The starting design is a 73-residue minibinder with three helices. It rests on its target mainly through the third helix and the short tail that follows, with lighter support from the other two. The target is a protein from Gammaproteobacteria annotated as an N-methyl-D-aspartate receptor NMDAR2C subunit.

Target sequence: MSALQKRWNRVVAPLLPNPQATWQQLASRYNEPHRHYHTLDHVAACLNWLDQYHHLAEDPLCLELALWAHDVIYDPRATDNEARSADWFAQHFADSTLTNTQRNRVHALILATIHPHPPTDPDMALLQDIDLSILGADAKLYDRYEGWIRQEYDFVPEAAFRKGRSAVLQSFQDQDVIYHTADLREKLELPARENLSRALENLRD

Starting binder: MSRRGATKEQQERIVKSRRQVAELLRRNGEDEHKAFTDTLLDLLDEVDESPDEELDDAIDDLEELIIIFAGSV

Predicted structure:
Amino acid sequence: MSALQKRWNRVVAPLLPNPQATWQQLASRYNEPHRHYHTLDHVAACLNWLDQYHHLAEDPLCLELALWAHDVIYDPRATDNEARSADWFAQHFADSTLTNTQRNRVHALILATIHPHPPTDPDMALLQDIDLSILGADAKLYDRYEGWIRQEYDFVPEAAFRKGRSAVLQSFQDQDVIYHTADLREKLELPARENLSRALENLRD
Amino acid sequence: MSRRGATKEQQERIVKSRRQVAELLRRNGEDEHKAFTDTLLDLLDEVDESPDEELDDAIDDLEELIIIFAGSV
Repeated sequence: MSALQKRWNRVVAPLLPNPQATWQQLASRYNEPHRHYHTLDHVAACLNWLDQYHHLAEDPLCLELALWAHDVIYDPRATDNEARSADWFAQHFADSTLTNTQRNRVHALILATIHPHPPTDPDMALLQDIDLSILGADAKLYDRYEGWIRQEYDFVPEAAFRKGRSAVLQSFQDQDVIYHTADLREKLELPARENLSRALENLRD
Repeated sequence: MSRRGATKEQQERIVKSRRQVAELLRRNGEDEHKAFTDTLLDLLDEVDESPDEELDDAIDDLEELIIIFAGSV
């Protein structure tokens, strides 16, 4: 049993009568062959960030559940993946021991991964910053990330991809701050600005 | 709707794309994303103005940019 599966079982066992059945559906989704970045490795990276900054979280359970589910539905041809992922969570946790407030909170946190989405509170800001942590990775990992995104959009012609991807990356460069959690901003803001500048230059060709 | 020569299927794609563009513009605000806003609006104009034989390509271009703009990070 993988470390991720053990973590899922530990977190979800008090919530669902059959956490293994839901694990199998979640893992099957994250193993889909069109996924290159949006895999369980992305979820694992997000959960590692949550562990490092757990002390900032008011509701770490809702943050963790949102991170597990936020990309569970991912079709690069679709424009509503986050809404479908939030609905996937609502359906699979409808009969959980979570309160209605907790279920609605997780649903809203998943929707907040639609960019841009101004954060309404510190936990939402922390979730969004964790999801965007890849922007502030070291240069080697960031450049692989751009390659993985290109592969996920391999059905898009090169000129359209360059134009669209440049606009998305420029939108982050144009923000006054990328990261709204002070600790993550201190660590990641300058590396993210450098990565975005380099990626935008590469896309200009 | 200003594109009267479009097939029913093309008209449905155009209506869907206009709704998606309106949502993207609502999310992004005018001042922070002017160049990307202008690009989407130019493609909508291209769809309205293209000859019938080029209309599928214009709709394809618009849909491709919409999915990248709306894509997950």

At the center of the interface, binder I68 nestles among target Y153, V156, F161 and G164. In the binder's tail, S72 hydrogen-bonds to target E82, while V73 lies against target H115, L132 and F172. All structures and binding outcomes here are computed predictions, not measurements. Each trial makes one substitution in the best design so far, called the reference.

Should E64→Y be avoided? No, it is predicted to boost binding. On the binder's third helix, glutamate touches only target P157, whereas tyrosine spans V156, P157 and A160. That patch is nonpolar, so a broad ring probably suits it better than a charged carboxylate. This variant becomes the reference.

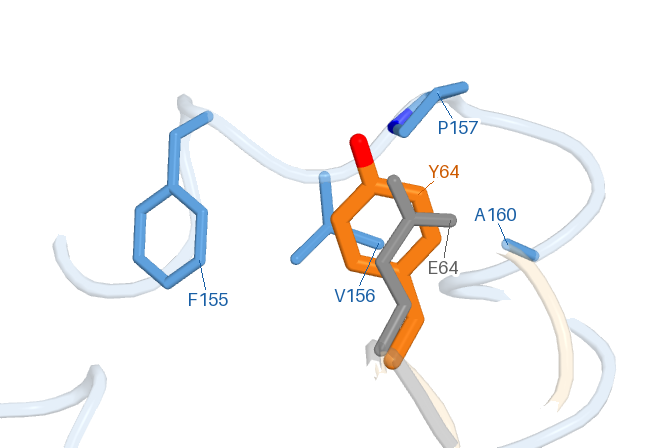
E64→Y beside target F155, V156, P157 and A160, with the old side chain in gray, the new one in orange and target residues in blue. In every panel, a dashed line is a polar contact in that particular model; some don't hold up in repeat predictions, and the text doesn't count them.

Does E32→Q damage the interface? No, predicted binding holds. The glutamate, in the loop after the binder's first helix, only grazes target S171, D174 and Q175, and glutamine makes no lasting contact. The charge seems to matter little here, and the reference stays.

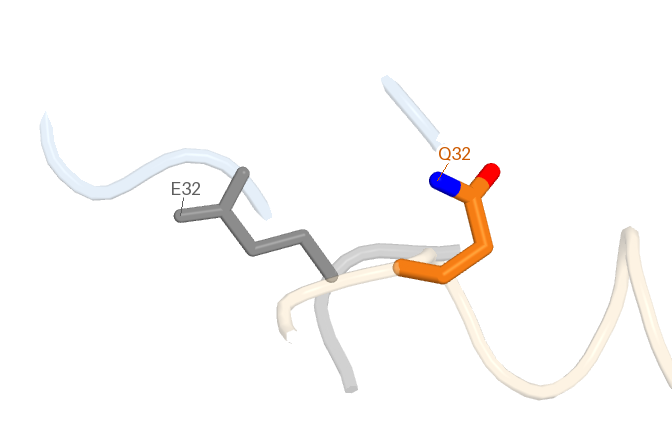
E32→Q, with the old binder overlaid on the new pose and no target residue near enough to draw.

Which binds more strongly, A35→Q or the reference? Neither; they look equivalent in the prediction. Both side chains reach from the second helix to target Q170, while the variant loses a contact between binder H33 and target P116. The longer side chain finds no new partner, and alanine is kept.

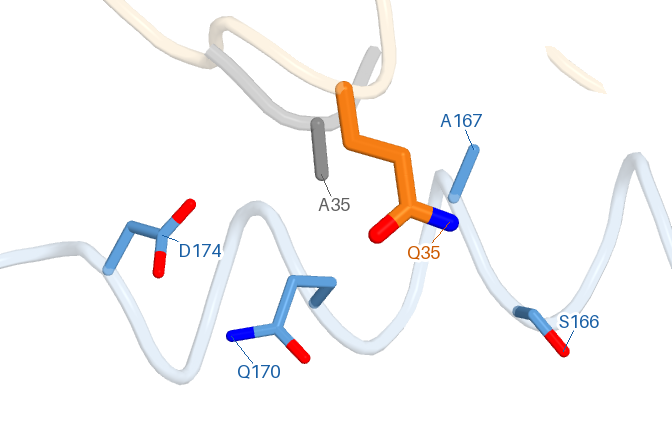
A35→Q with target S166, A167, Q170 and D174.

Does binding get worse or better with Y64→M? Worse, the prediction says. Methionine keeps target V156 and picks up F155, but gives up P157 and A160. A flexible chain may cover this patch less well than a flat ring, suggesting that being nonpolar is not enough. Tyrosine stays.

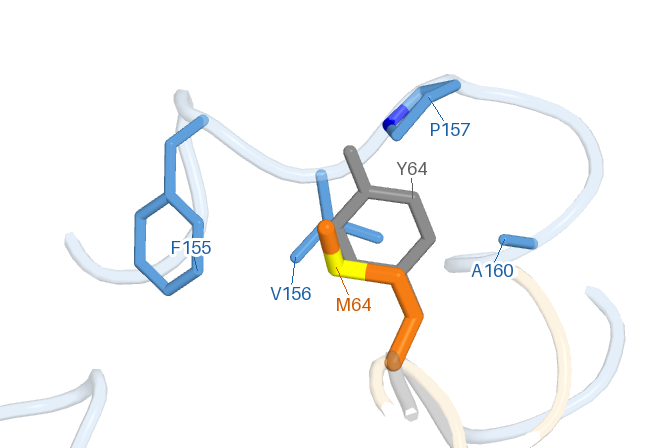
Y64→M with target F155, V156, P157 and A160.

Is I66→M one to avoid? Yes, predicted binding drops. Either residue at this third-helix position merely brushes target T79, so the direct contacts do not explain the result. Elsewhere, binder R27 loses target I114 and binder L65 loses target G164, hinting that isoleucine helps hold the binder in position. The reference is unchanged.

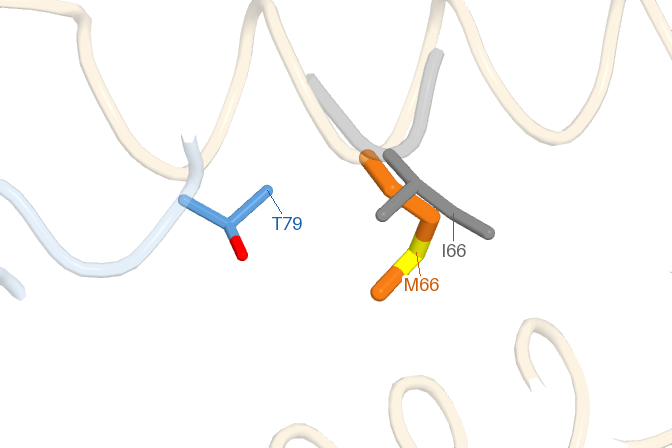
I66→M with target T79.

Does F36→M harm the interface? No, it is expected to benefit binding. From the second helix, phenylalanine hardly reaches target A167, but methionine settles against A167, V168 and S171. Binder H33 also gains a hydrogen bond to target S171. The flexible chain plausibly follows this target helix more closely than a rigid ring can, and the substitution is carried forward.

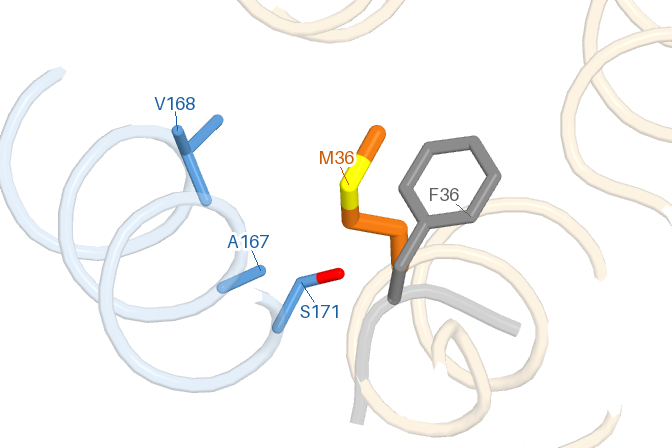
F36→M with target A167, V168 and S171.

How does N28→F rank against the reference? The variant is predicted to bind more strongly. This first-helix asparagine touches target P116 in the starting design but has no stable contact in the current reference. Phenylalanine lies against that proline, and binder R27 now reaches it too. Aromatic rings often pair well with proline rings, which may explain the gain. This variant takes over as the reference.

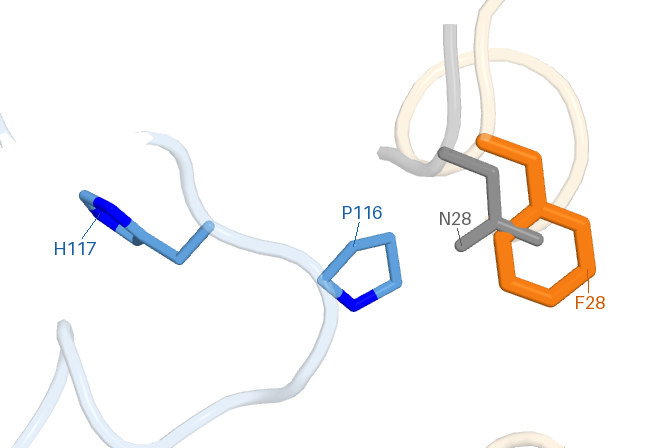
N28→F with target P116 and H117.

Is binding better or worse with F69→L? Most likely neither, going by the prediction. Phenylalanine on the third helix presses against target G164, A167 and V168, which the smaller leucine only skims. A looser fit appears tolerable here, but the reference keeps phenylalanine.

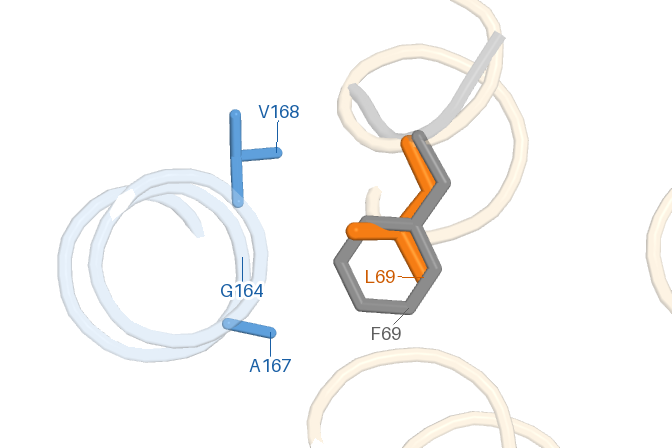
F69→L with target G164, A167 and V168.

Should a designer steer clear of E32→D? Not necessarily; it is predicted to be neutral. Binder E32 by now makes a backbone hydrogen bond to target Q175, and aspartate preserves it. Since that bond uses the binder's main chain, side-chain length probably matters little. Glutamate remains.

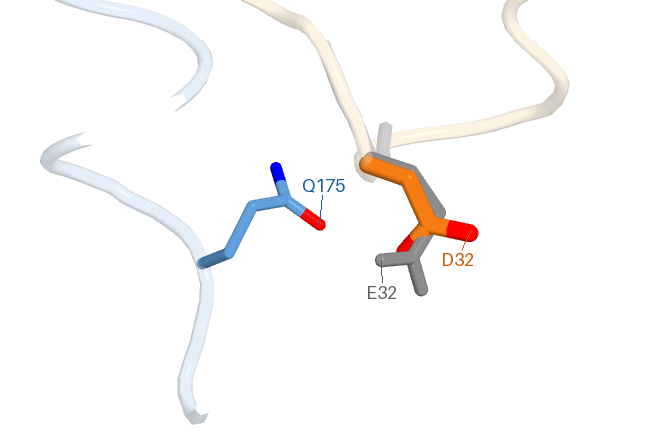
E32→D with target Q175.

Does L65→Q weaken the interface? No, binding is expected to hold. Leucine on the third helix rests on target A160 and G164, while glutamine hydrogen-bonds to their backbones and leans on K163. Meanwhile, binder V73 loses touch with target H115. The polar contacts may simply offset the lost packing, and leucine is retained.

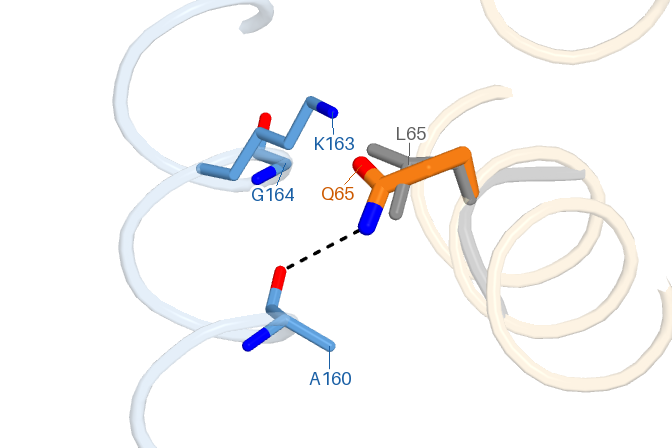
L65→Q with target A160, K163 and G164.

Between F69→W and the reference, which binds more tightly? The reference, by a large predicted margin. Tryptophan keeps target A167 and V168 but loses G164. Three other contacts go as well: binder E32's backbone bond to target Q175, binder A35's contact with target A167, and binder L65's with target A160. The double ring may be too bulky for this space, nudging binder and target apart. Phenylalanine stays.

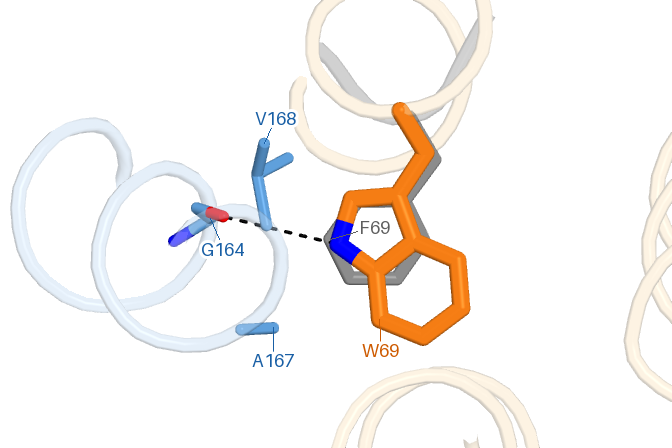
F69→W with target G164, A167 and V168.

Does Y64→W make binding worse or better? Neither, as modelled. Tryptophan covers target V156, P157 and A160 just as tyrosine does. Given the poorer showing of glutamate and methionine, this patch seems to favor an aromatic face, with nothing extra for a larger one. The reference keeps tyrosine.

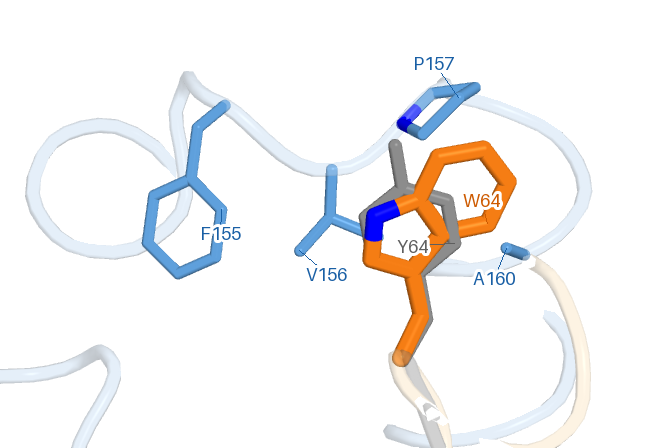
Y64→W with target F155, V156, P157 and A160.

Is V73→I best avoided? Not necessarily; predicted binding is about the same. At the binder's last position, isoleucine keeps valine's contacts with target H115, L132 and F172, though the backbone hydrogen bond to target H38 disappears. The preserved packing may be enough to hold the tail. Valine remains.

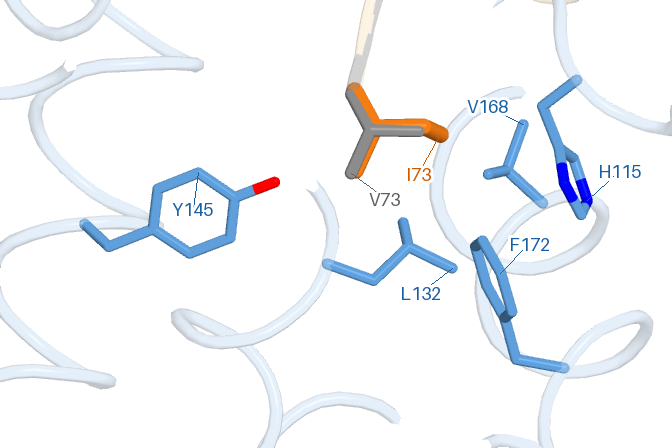
V73→I with target H115, L132, Y145, V168 and F172.

Does V73→Y hurt the interface? No, computed binding holds steady. Tyrosine retains the backbone bond to target H38 and the contacts with H115 and F172, trading L132 for V168. The binder's backbone gains hydrogen bonds from G71 to target Y74 and Y153, and from S72 to target Y153. However, binder I67 parts from target Y153, and binder S72 from target H38. These changes appear to cancel, so the reference stands.

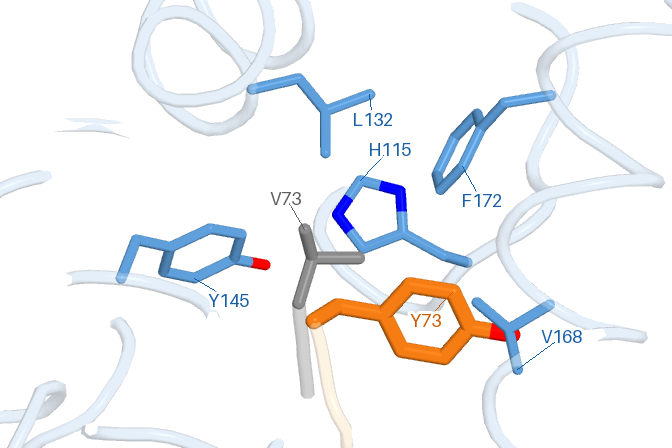
V73→Y with target H115, L132, Y145, V168 and F172.

Which ranks higher, R26→E or the reference? Neither; their predicted binding is comparable. The substitution reverses a charge on the first helix, but neither side chain keeps any contact with the target, which probably explains the indifference. Arginine stays.

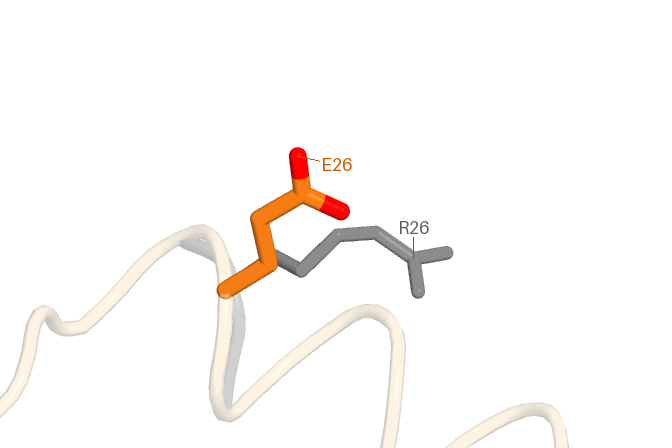
R26→E, with no target residue near enough to draw.

The best design overall is E64→Y + F36→M + N28→F. It is predicted to bind far better than the starting design, and its interface is modelled with confidence.

Final binder: MSRRGATKEQQERIVKSRRQVAELLRRFGEDEHKAMTDTLLDLLDEVDESPDEELDDAIDDLEYLIIIFAGSV

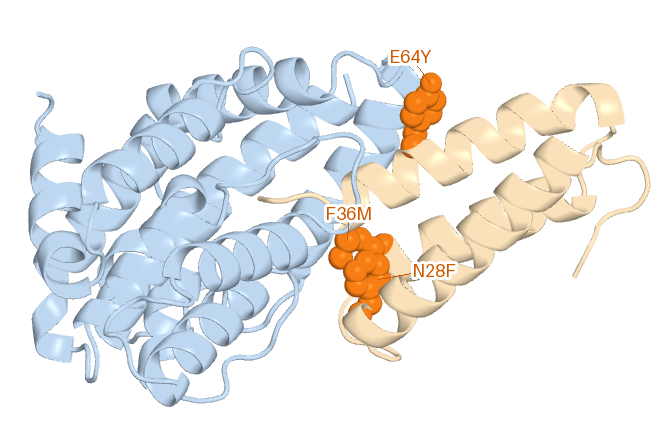
The whole final complex, with the target in pale blue, the binder in pale orange and the side chains that differ from the start as orange spheres.

For this target, the predictions favor nonpolar side chains shaped to each patch: an aromatic ring at binder position 64 over target V156, P157 and A160, a flexible methionine at binder 36 along target A167, V168 and S171, and phenylalanine at binder 28 against target P116. Binder I67, I68 and S72 also carry the modelled interface, though no trial varies them.

There is some freedom elsewhere in the binder. Position 65 accepts leucine or glutamine, 69 phenylalanine or leucine, and 73 valine, isoleucine or tyrosine, while the substitutions tried at 26, 32 and 35 make little difference. Extra hydrogen bonds do not reliably improve predicted binding. The predictions argue against glutamate or methionine at 64, methionine at 66 and, most strongly, tryptophan at 69, where the target helix seems to leave no room for more bulk.